# Side-chain replacements in a minibinder against phospholipase C

The target is phospholipase C from Acetobacteraceae, possibly a single domain of it.

Target sequence: MTSLFDFAQTNRQWEASLPRTDSYLADTRKSCTLPKPVVPARQTMPKQEAGQRPARALPYVLHANRLSHGALELANEGTQGAVLRIRDGYTARHYTLAAGQRLSVPLEAKAGQPLTVHGPNGFFRAFYGQDLPECRLRYDPAQSSVFLSLLHAGQAPRMLRIEDGYTHARHTVTVPPDAETATSWLLAASDNWYDLAVYDAHDGTLLMQFAGHMENGKPSRTDPHMGR

Starting binder: GYSLYNLSAEVTDLDTGRRYATPEPLLFALDEPGSPPQRQRVKVQDENGETIRVWIQVYLDADGEIEVEAESEDGRRLRARLKSAERLN

Structure prediction before any mutation:
Amino acid sequence: MTSLFDFAQTNRQWEASLPRTDSYLADTRKSCTLPKPVVPARQTMPKQEAGQRPARALPYVLHANRLSHGALELANEGTQGAVLRIRDGYTARHYTLAAGQRLSVPLEAKAGQPLTVHGPNGFFRAFYGQDLPECRLRYDPAQSSVFLSLLHAGQAPRMLRIEDGYTHARHTVTVPPDAETATSWLLAASDNWYDLAVYDAHDGTLLMQFAGHMENGKPSRTDPHMGR
Amino acid sequence: GYSLYNLSAEVTDLDTGRRYATPEPLLFALDEPGSPPQRQRVKVQDENGETIRVWIQVYLDADGEIEVEAESEDGRRLRARLKSAERLN
Repeated sequence: MTSLFDFAQTNRQWEASLPRTDSYLADTRKSCTLPKPVVPARQTMPKQEAGQRPARALPYVLHANRLSHGALELANEGTQGAVLRIRDGYTARHYTLAAGQRLSVPLEAKAGQPLTVHGPNGFFRAFYGQDLPECRLRYDPAQSSVFLSLLHAGQAPRMLRIEDGYTHARHTVTVPPDAETATSWLLAASDNWYDLAVYDAHDGTLLMQFAGHMENGKPSRTDPHMGR
Repeated sequence: GYSLYNLSAEVTDLDTGRRYATPEPLLFALDEPGSPPQRQRVKVQDENGETIRVWIQVYLDADGEIEVEAESEDGRRLRARLKSAERLN
């Protein structure tokens, strides 16, 4: 009975299909492996569509953005509450975000520790290291796309390589100092699943990961003004 | 690979005819044609020093030519034109 209530609580809505089998029995071990760049392991949705069950639109529109000054900005723009698990090195904390809630989480000053965020329906964010460009993911469900918006406060341009875990496409993005850069990713071919890994283009270091599913809600996030 | 460029662009407000330019070169990495476009939010400046903030989008078309587009944040109708491109690699 208790496990059925866990399924109904926050994540039953991805219908306990593919992630349920993997996360149910292997979940005690998955947190130790998720800091690795395992973005390609998300192939179960596109490669296994023949076994995929019909799914209701889930009520989640979630954000987790690491700000350059060491805070993690969480937001739930969906219609129902969600639980996000934040792991900062070996410490894990859970945050319940009500519909419409935003929360700023102070981060511990642990140099070199990865920061990960797990949420329902494959929502995942990872940030590796301390000197990262500020990156925000924005949803545009009307165009079946997501945007990565990047801002870098350093003195020299930053070169990034971004890879899509579904298509393995690689694209190089420049982030000049003090100019916001945006790049868009079409999701129609992956049924609105996204799986983006961001590498330093110079040395190949994995910097950030953004994975999850874009729901067809009507959020007003198509043009967030960061500072005119 | 990719091609790295210093670009300059002219942006025309189609309603007023005012012309703006990028005051500093814009650095873009351009992948093969068909790659996701990139855009940068920049200030552009007219001959009198007046500035507006625009999105500049740059990509390679099917023939491998550099295309530049501009979009306003405030509903202005804009047209962009590439003025120069210096390949760095």

Nothing here is measured in a laboratory: every structure and every effect is a computed prediction.

## Step 1: Gln38Glu

The starting binder, the first baseline, is changed by Gln38Glu. Gln38, on its fourth strand, hydrogen-bonds to the backbone of target Thr172 and Thr174 and rests against Val173. What follows for predicted binding is severe impairment.

No reliable pose emerges, and the replacement is dropped. Glutamate matches glutamine in size but cannot ordinarily donate hydrogen bonds, so its charge is probably unwelcome beside the target's backbone carbonyls.

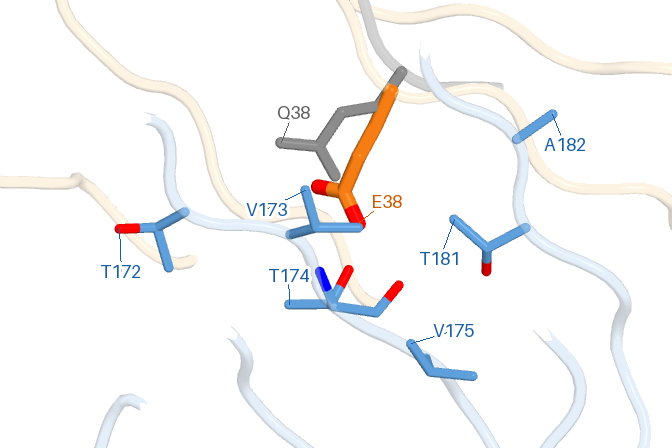
Gln38Glu near target Thr172, Val173 and Thr174, with the old side chain in gray, the new one in orange and target residues in blue. Dashes in these pictures mark polar contacts in a single prediction; a bond that most other predictions lack is treated as absent in the text.

## Step 2: Tyr2Phe/Ala29Met/Pro36Val

Binder Tyr2 lies against target Met159 and Thr172, Ala29 against Thr172, and the loop residue Pro36 against His171. In the prediction, Tyr2Phe/Ala29Met/Pro36Val appears to compromise binding heavily.

The variant cannot be placed with confidence and is discarded. Methionine may crowd Thr172, or the loop may need proline's rigidity, but the causes cannot be separated.

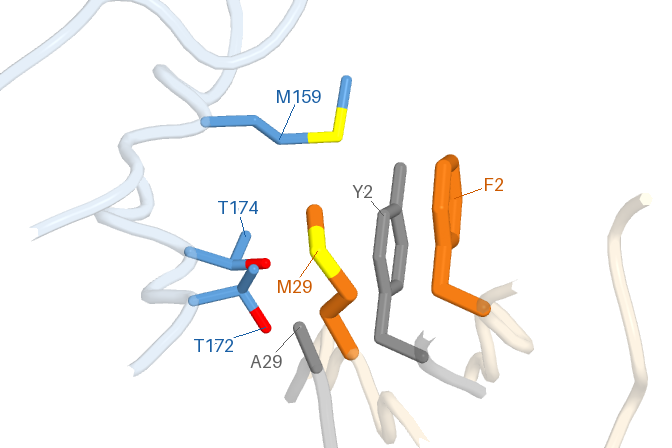
Ala29Met and Tyr2Phe beside target Met159, Thr172 and Thr174.

## Step 3: Asp31Glu/Gln38Asn/Glu73Leu

In a binder loop, Asp31 touches target His171 and hydrogen-bonds to the Thr172 backbone, which Gln38 also binds. Glu73 has no lasting target contact. The predicted binding outcome for Asp31Glu/Gln38Asn/Glu73Leu, relative to the baseline, is a large loss.

The pose is uncertain, and the baseline stands. Lengthening one hydrogen-bonding side chain and shortening another may leave both out of register with the target strand.

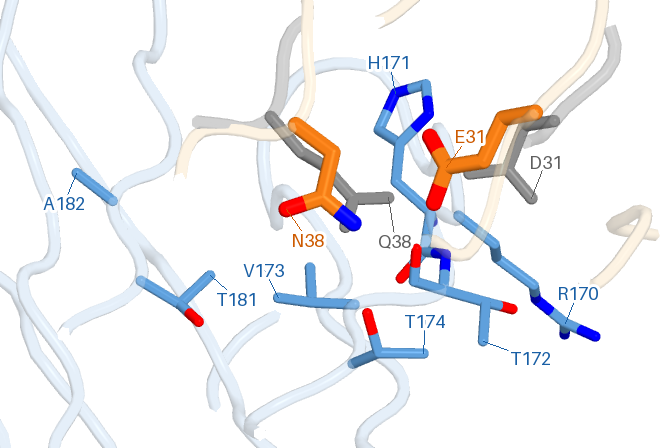
Gln38Asn and Asp31Glu along target His171 to Thr174.

## Step 4: Glu71Tyr

Glu71, on the binder's sixth strand, makes no persistent contact with the target. For the Glu71Tyr variant, predicted affinity improves, and it becomes the baseline.

Tyr71 makes no persistent contact either, but the pose shifts. Binder Ala29 gains a backbone hydrogen bond to target Thr174 and Asp31 gains a bond to Thr172, while Leu27 and Gln40 lose theirs to Thr174. This exchange does not clearly explain the gain. Tyrosine favors β-strands and may steady the binder's sheet.

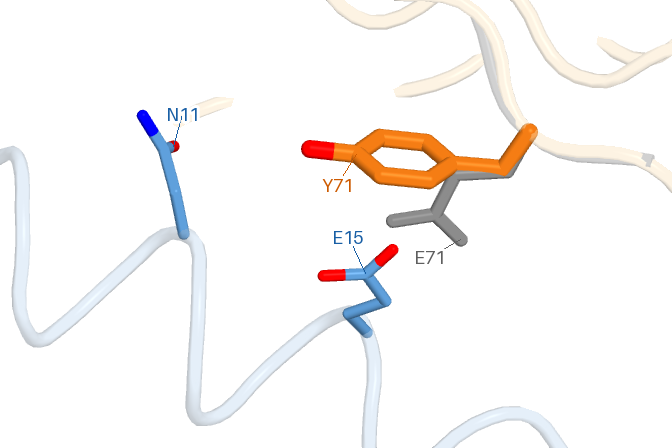
Glu71Tyr with target Asn11 and Glu15.

## Step 5: Gly1Trp/Pro36Thr/Gln38Ile

Binder Gly1 has no stable target contact. Pro36 and Gln38 both now touch target His171; Pro36 bonds to it through its backbone, and Gln38 still bonds to Thr172 and Thr174. In summary, Gly1Trp/Pro36Thr/Gln38Ile is a major predicted setback.

No dependable pose results, and the set is rejected. Isoleucine cannot reproduce the amide's hydrogen bonds, a plausible cause, although the other replacements may contribute.

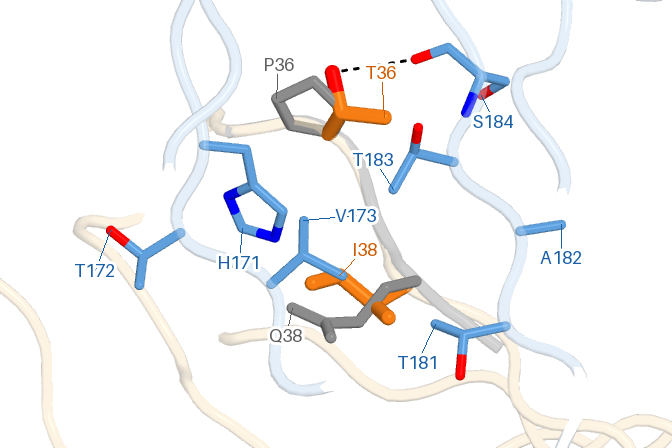
Gln38Ile and Pro36Thr near target His171, Thr172, Val173 and Thr183.

## Step 6: Asp31Tyr/Tyr59Phe/Ala62Tyr

Binder Asp31 now packs against and hydrogen-bonds to both target His171 and Thr172, whereas Tyr59 and Ala62 lack regular target contacts. The model estimates that Asp31Tyr/Tyr59Phe/Ala62Tyr greatly diminishes binding.

The complex is not confidently modelled, so the baseline remains. A bulky ring at position 31 may not fit where the short aspartate does, but it is not tested alone.

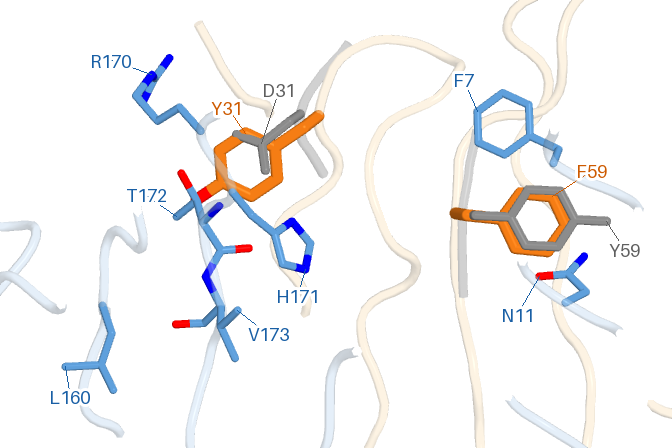
Asp31Tyr and Tyr59Phe with target Phe7, Asn11, His171 and Thr172.

## Step 7: Tyr59Leu

The binder is changed by Tyr59Leu, at a fifth-strand position without sustained target contact. What follows for predicted binding is marked impairment, and tyrosine stays.

Leu59 likewise has no sustained contact, yet the pose moves and binder Gln38 loses its bond to the target Thr174 backbone. Tyr59 may therefore support the binding surface indirectly.

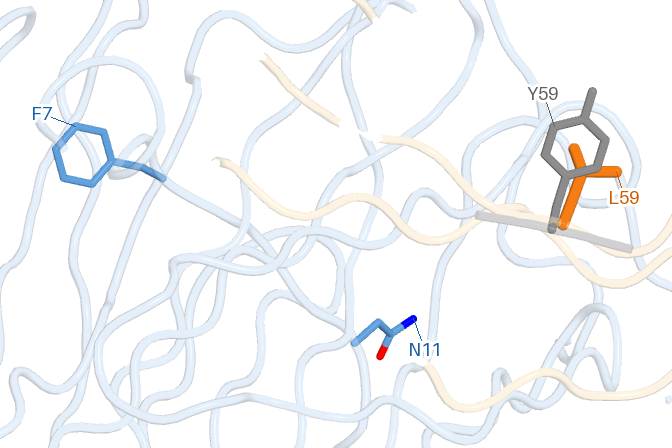
Tyr59Leu with target Phe7 and Asn11.

## Step 8: Asp31His/Ser35Tyr/Asp61Phe

Binder Asp31 bonds to target His171 and Thr172, Ser35 only grazes Arg170 and His171, and Asp61 has no consistent contact. Computationally, Asp31His/Ser35Tyr/Asp61Phe appears to compromise binding severely.

No trustworthy pose is found, and nothing is kept. A larger residue at position 31 again accompanies a loss, suggesting limited room, though the two other new rings could also be responsible.

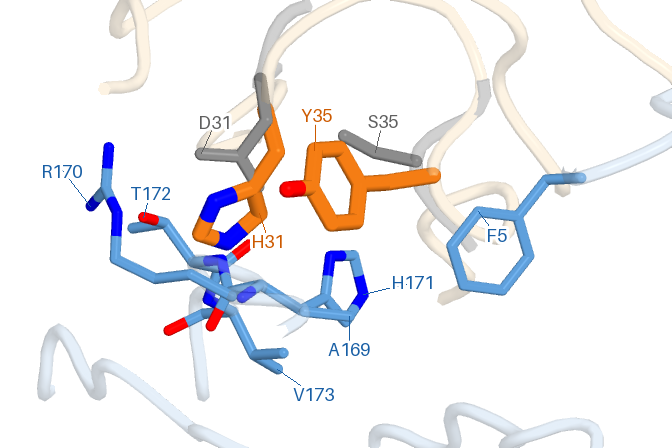
Asp31His and Ser35Tyr beside target Arg170, His171 and Thr172.

## Step 9: Asp31Asn/Arg39Phe/Lys83Ile

Binder Asp31 engages target His171 and Thr172, fourth-strand Arg39 pairs backbone to backbone with Ala182, and Lys83 has no steady contact. The predicted binding outcome for Asp31Asn/Arg39Phe/Lys83Ile, against the baseline, is a large gain, and all three are carried forward.

Asn31 retains the packing and the bond to the Thr172 backbone but gives up aspartate's other hydrogen bonds. Phe39 keeps the backbone pairing and adds packing against target Phe7 and Ala182, while Ile83 stays off the interface. As the pose shifts, binder Leu27 and Gln40 regain their bonds to Thr174, Ala29 loses its own, and Gln40 leaves Thr181. Covering a nonpolar patch with a ring may help, but no single replacement can be credited.

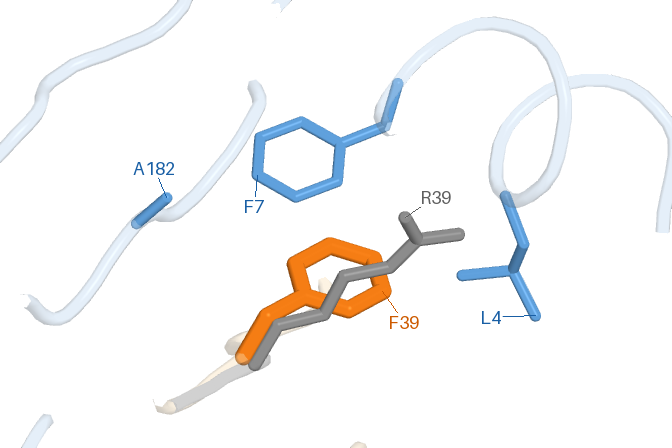
Arg39Phe beside target Leu4, Phe7 and Ala182.

## Step 10: Arg53Lys

Arg53, on the binder's fifth strand, has no lasting target contact. For the Arg53Lys variant, predicted affinity holds about steady, and the baseline is retained.

Lysine preserves the charge and also stays clear of the target. Binder Phe39 loses target Phe7 as the pose shifts, which suggests that this contact is not essential.

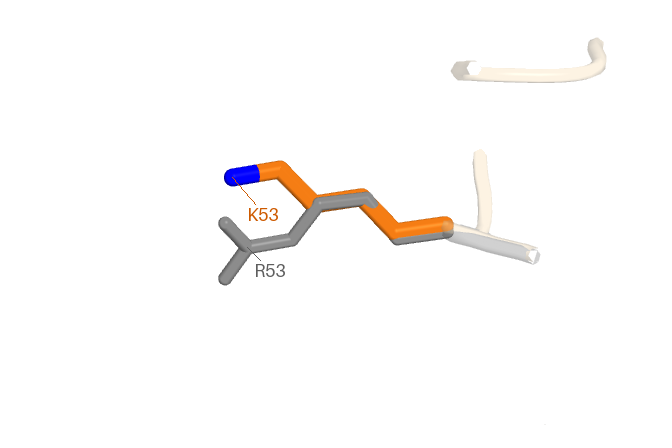
Arg53Lys, with no target residue close enough to be drawn.

## Step 11: Pro37Val/Phe39Tyr/Gln57Ser

The backbone of binder Pro37 hydrogen-bonds to target Thr183, Phe39 meets Phe7 and Ala182, and Gln57 has no regular contact. In summary, Pro37Val/Phe39Tyr/Gln57Ser is a large predicted setback and is not adopted.

In the altered pose, Val37 only brushes target His171 and Ala182 to Ser184. Tyr39 holds Ala182 but not Phe7, and Ser57 makes no stable contact. Losing proline may loosen the approach to the fourth strand, though this variant alone cannot establish that.

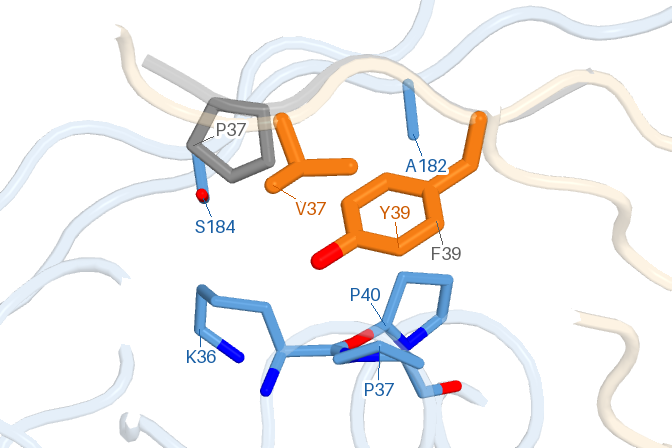
Phe39Tyr and Pro37Val in the binder, with target Lys36, Pro37, Pro40, Ala182 and Ser184.

## Step 12: Arg41Gly

Binder Arg41 packs against target Glu180 and pairs with its backbone; the salt bridge they form in the starting design is no longer evident. The model estimates that Arg41Gly sharply diminishes binding, so arginine remains.

The pose shifts, and Gly41 keeps only the backbone bond. Glycine probably costs both side-chain packing and strand rigidity, and it removes a positive charge beside an acidic residue.

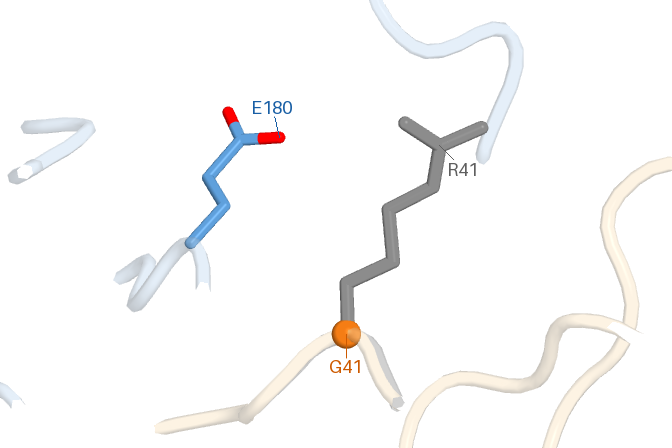
Arg41Gly beside target Glu180.

## Step 13: Pro37Val

The binder is changed by Pro37Val alone, at the loop residue whose backbone bonds to target Thr183. What follows for predicted binding is strong impairment, and proline is kept.

Val37 preserves that bond, adds backbone pairing with Ser184 and touches the target's own Pro37. In the shifted pose, binder Asn31 and Gln38 gain hydrogen bonds to His171, but Gln38 loses Val173 and the Thr174 backbone. Proline likely positions its neighbor Gln38, and the added contacts do not compensate. This replacement could account for the loss in step 11.

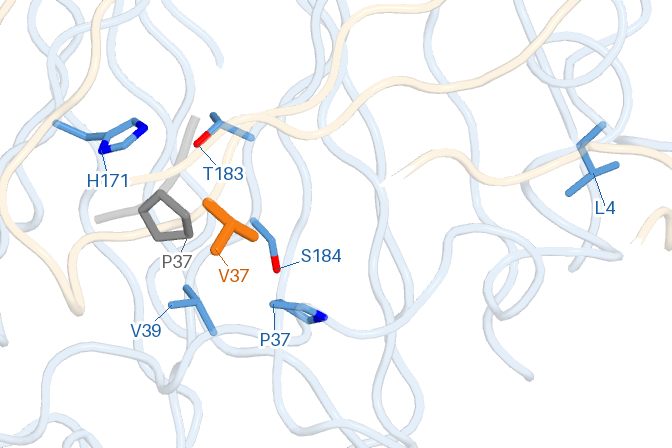
Pro37Val in the binder, with target Pro37, His171, Thr183 and Ser184.

## Step 14: Phe39Tyr

Binder Phe39 rests against target Phe7 and Ala182 and pairs with the Ala182 backbone. In the prediction, Phe39Tyr appears to be roughly neutral, leaving the baseline unchanged.

Tyr39 preserves all these contacts despite a shift in pose. The site seems to accept either ring, so the hydroxyl is unlikely to be the main problem in step 11.

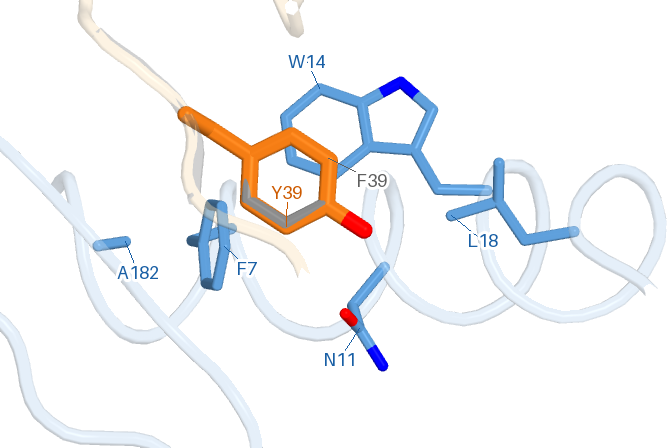
Phe39Tyr near target Phe7, Asn11, Trp14 and Ala182.

## Step 15: Tyr71Glu

Tyr71Glu restores the starting residue at a binder position with no persistent target contact. The predicted binding outcome, compared with the baseline, is a loss, and tyrosine stays.

The pose moves, Glu71 touches target Thr44, and binder Phe39 loses Phe7. That contact also disappears harmlessly in step 10, so it is a poor explanation. Together with step 4, the result points to an indirect benefit of tyrosine.

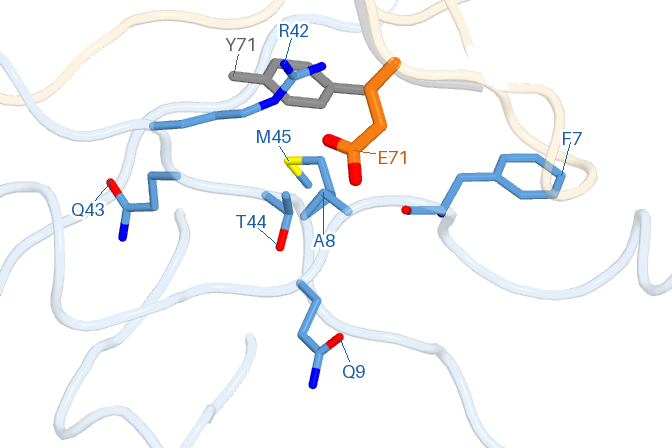
Tyr71Glu with target Phe7, Gln43 and Thr44.

## Step 16: Arg41His/Arg53Leu/Glu69Asp

Binder Arg41 packs and pairs with target Glu180, while Arg53 and Glu69 lack stable target contacts. For the Arg41His/Arg53Leu/Glu69Asp variant, predicted affinity declines, and the set is dropped.

His41 retains both interactions, Leu53 and Asp69 stay off the interface, and Phe39 loses target Phe7 in the shifted pose. The contacts do not settle the cause. Reduced positive charge near Glu180 is one possibility, consistent with step 12.

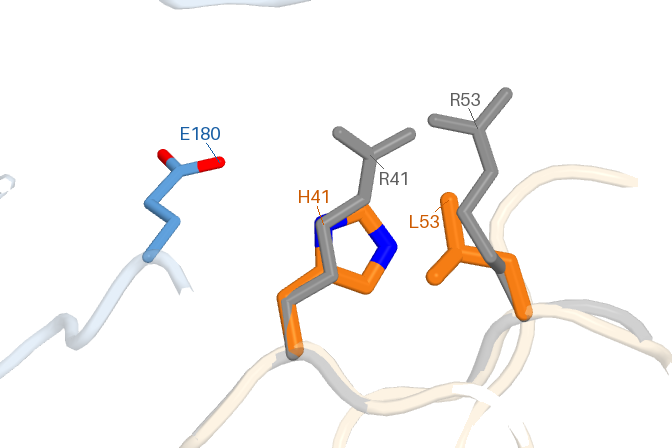
Arg41His and Arg53Leu with target Glu180.

## The resulting design

The best design comes from step 9 and carries Asp31Asn/Arg39Phe/Glu71Tyr/Lys83Ile. It is predicted to bind far better than the starting binder, with a confidently modelled interface.

Final binder: GYSLYNLSAEVTDLDTGRRYATPEPLLFALNEPGSPPQFQRVKVQDENGETIRVWIQVYLDADGEIEVEAYSEDGRRLRARLISAERLN

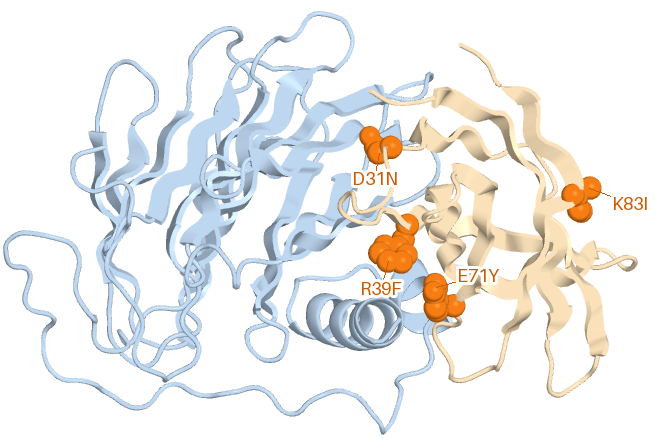
The whole final complex, with the target in pale blue, the binder in pale orange and side chains that differ from the start as orange spheres.

## What the predictions favor against this target

The predictions favor a binder that engages two stretches of the target, His171 to Thr174 and Glu180 to Thr183. Along the first, glutamine at binder position 38 bonds to the exposed backbone, and every variant replacing it fares far worse. Position 31 seems to suit a short polar residue such as asparagine, although it is only varied in combination. Binder Leu27 and Gln40 add hydrogen bonds to Thr174, while Tyr2, Leu4, Ala29 and Pro36 pack around target Met159, Thr172 and His171.

Along the second stretch, the binder's fourth strand pairs with the target backbone. The preferred residues are proline just before it at 37, phenylalanine or tyrosine at 39 beside target Ala182 and Phe7, and arginine at 41 against Glu180. Binder Trp55 packs against the same three target residues.

The predictions argue against glutamate at binder position 38, valine at 37, glycine at 41 and, less certainly, larger side chains at 31. They also favor keeping tyrosine at 59 and 71, where replacements lower predicted binding even though neither tyrosine steadily touches the target.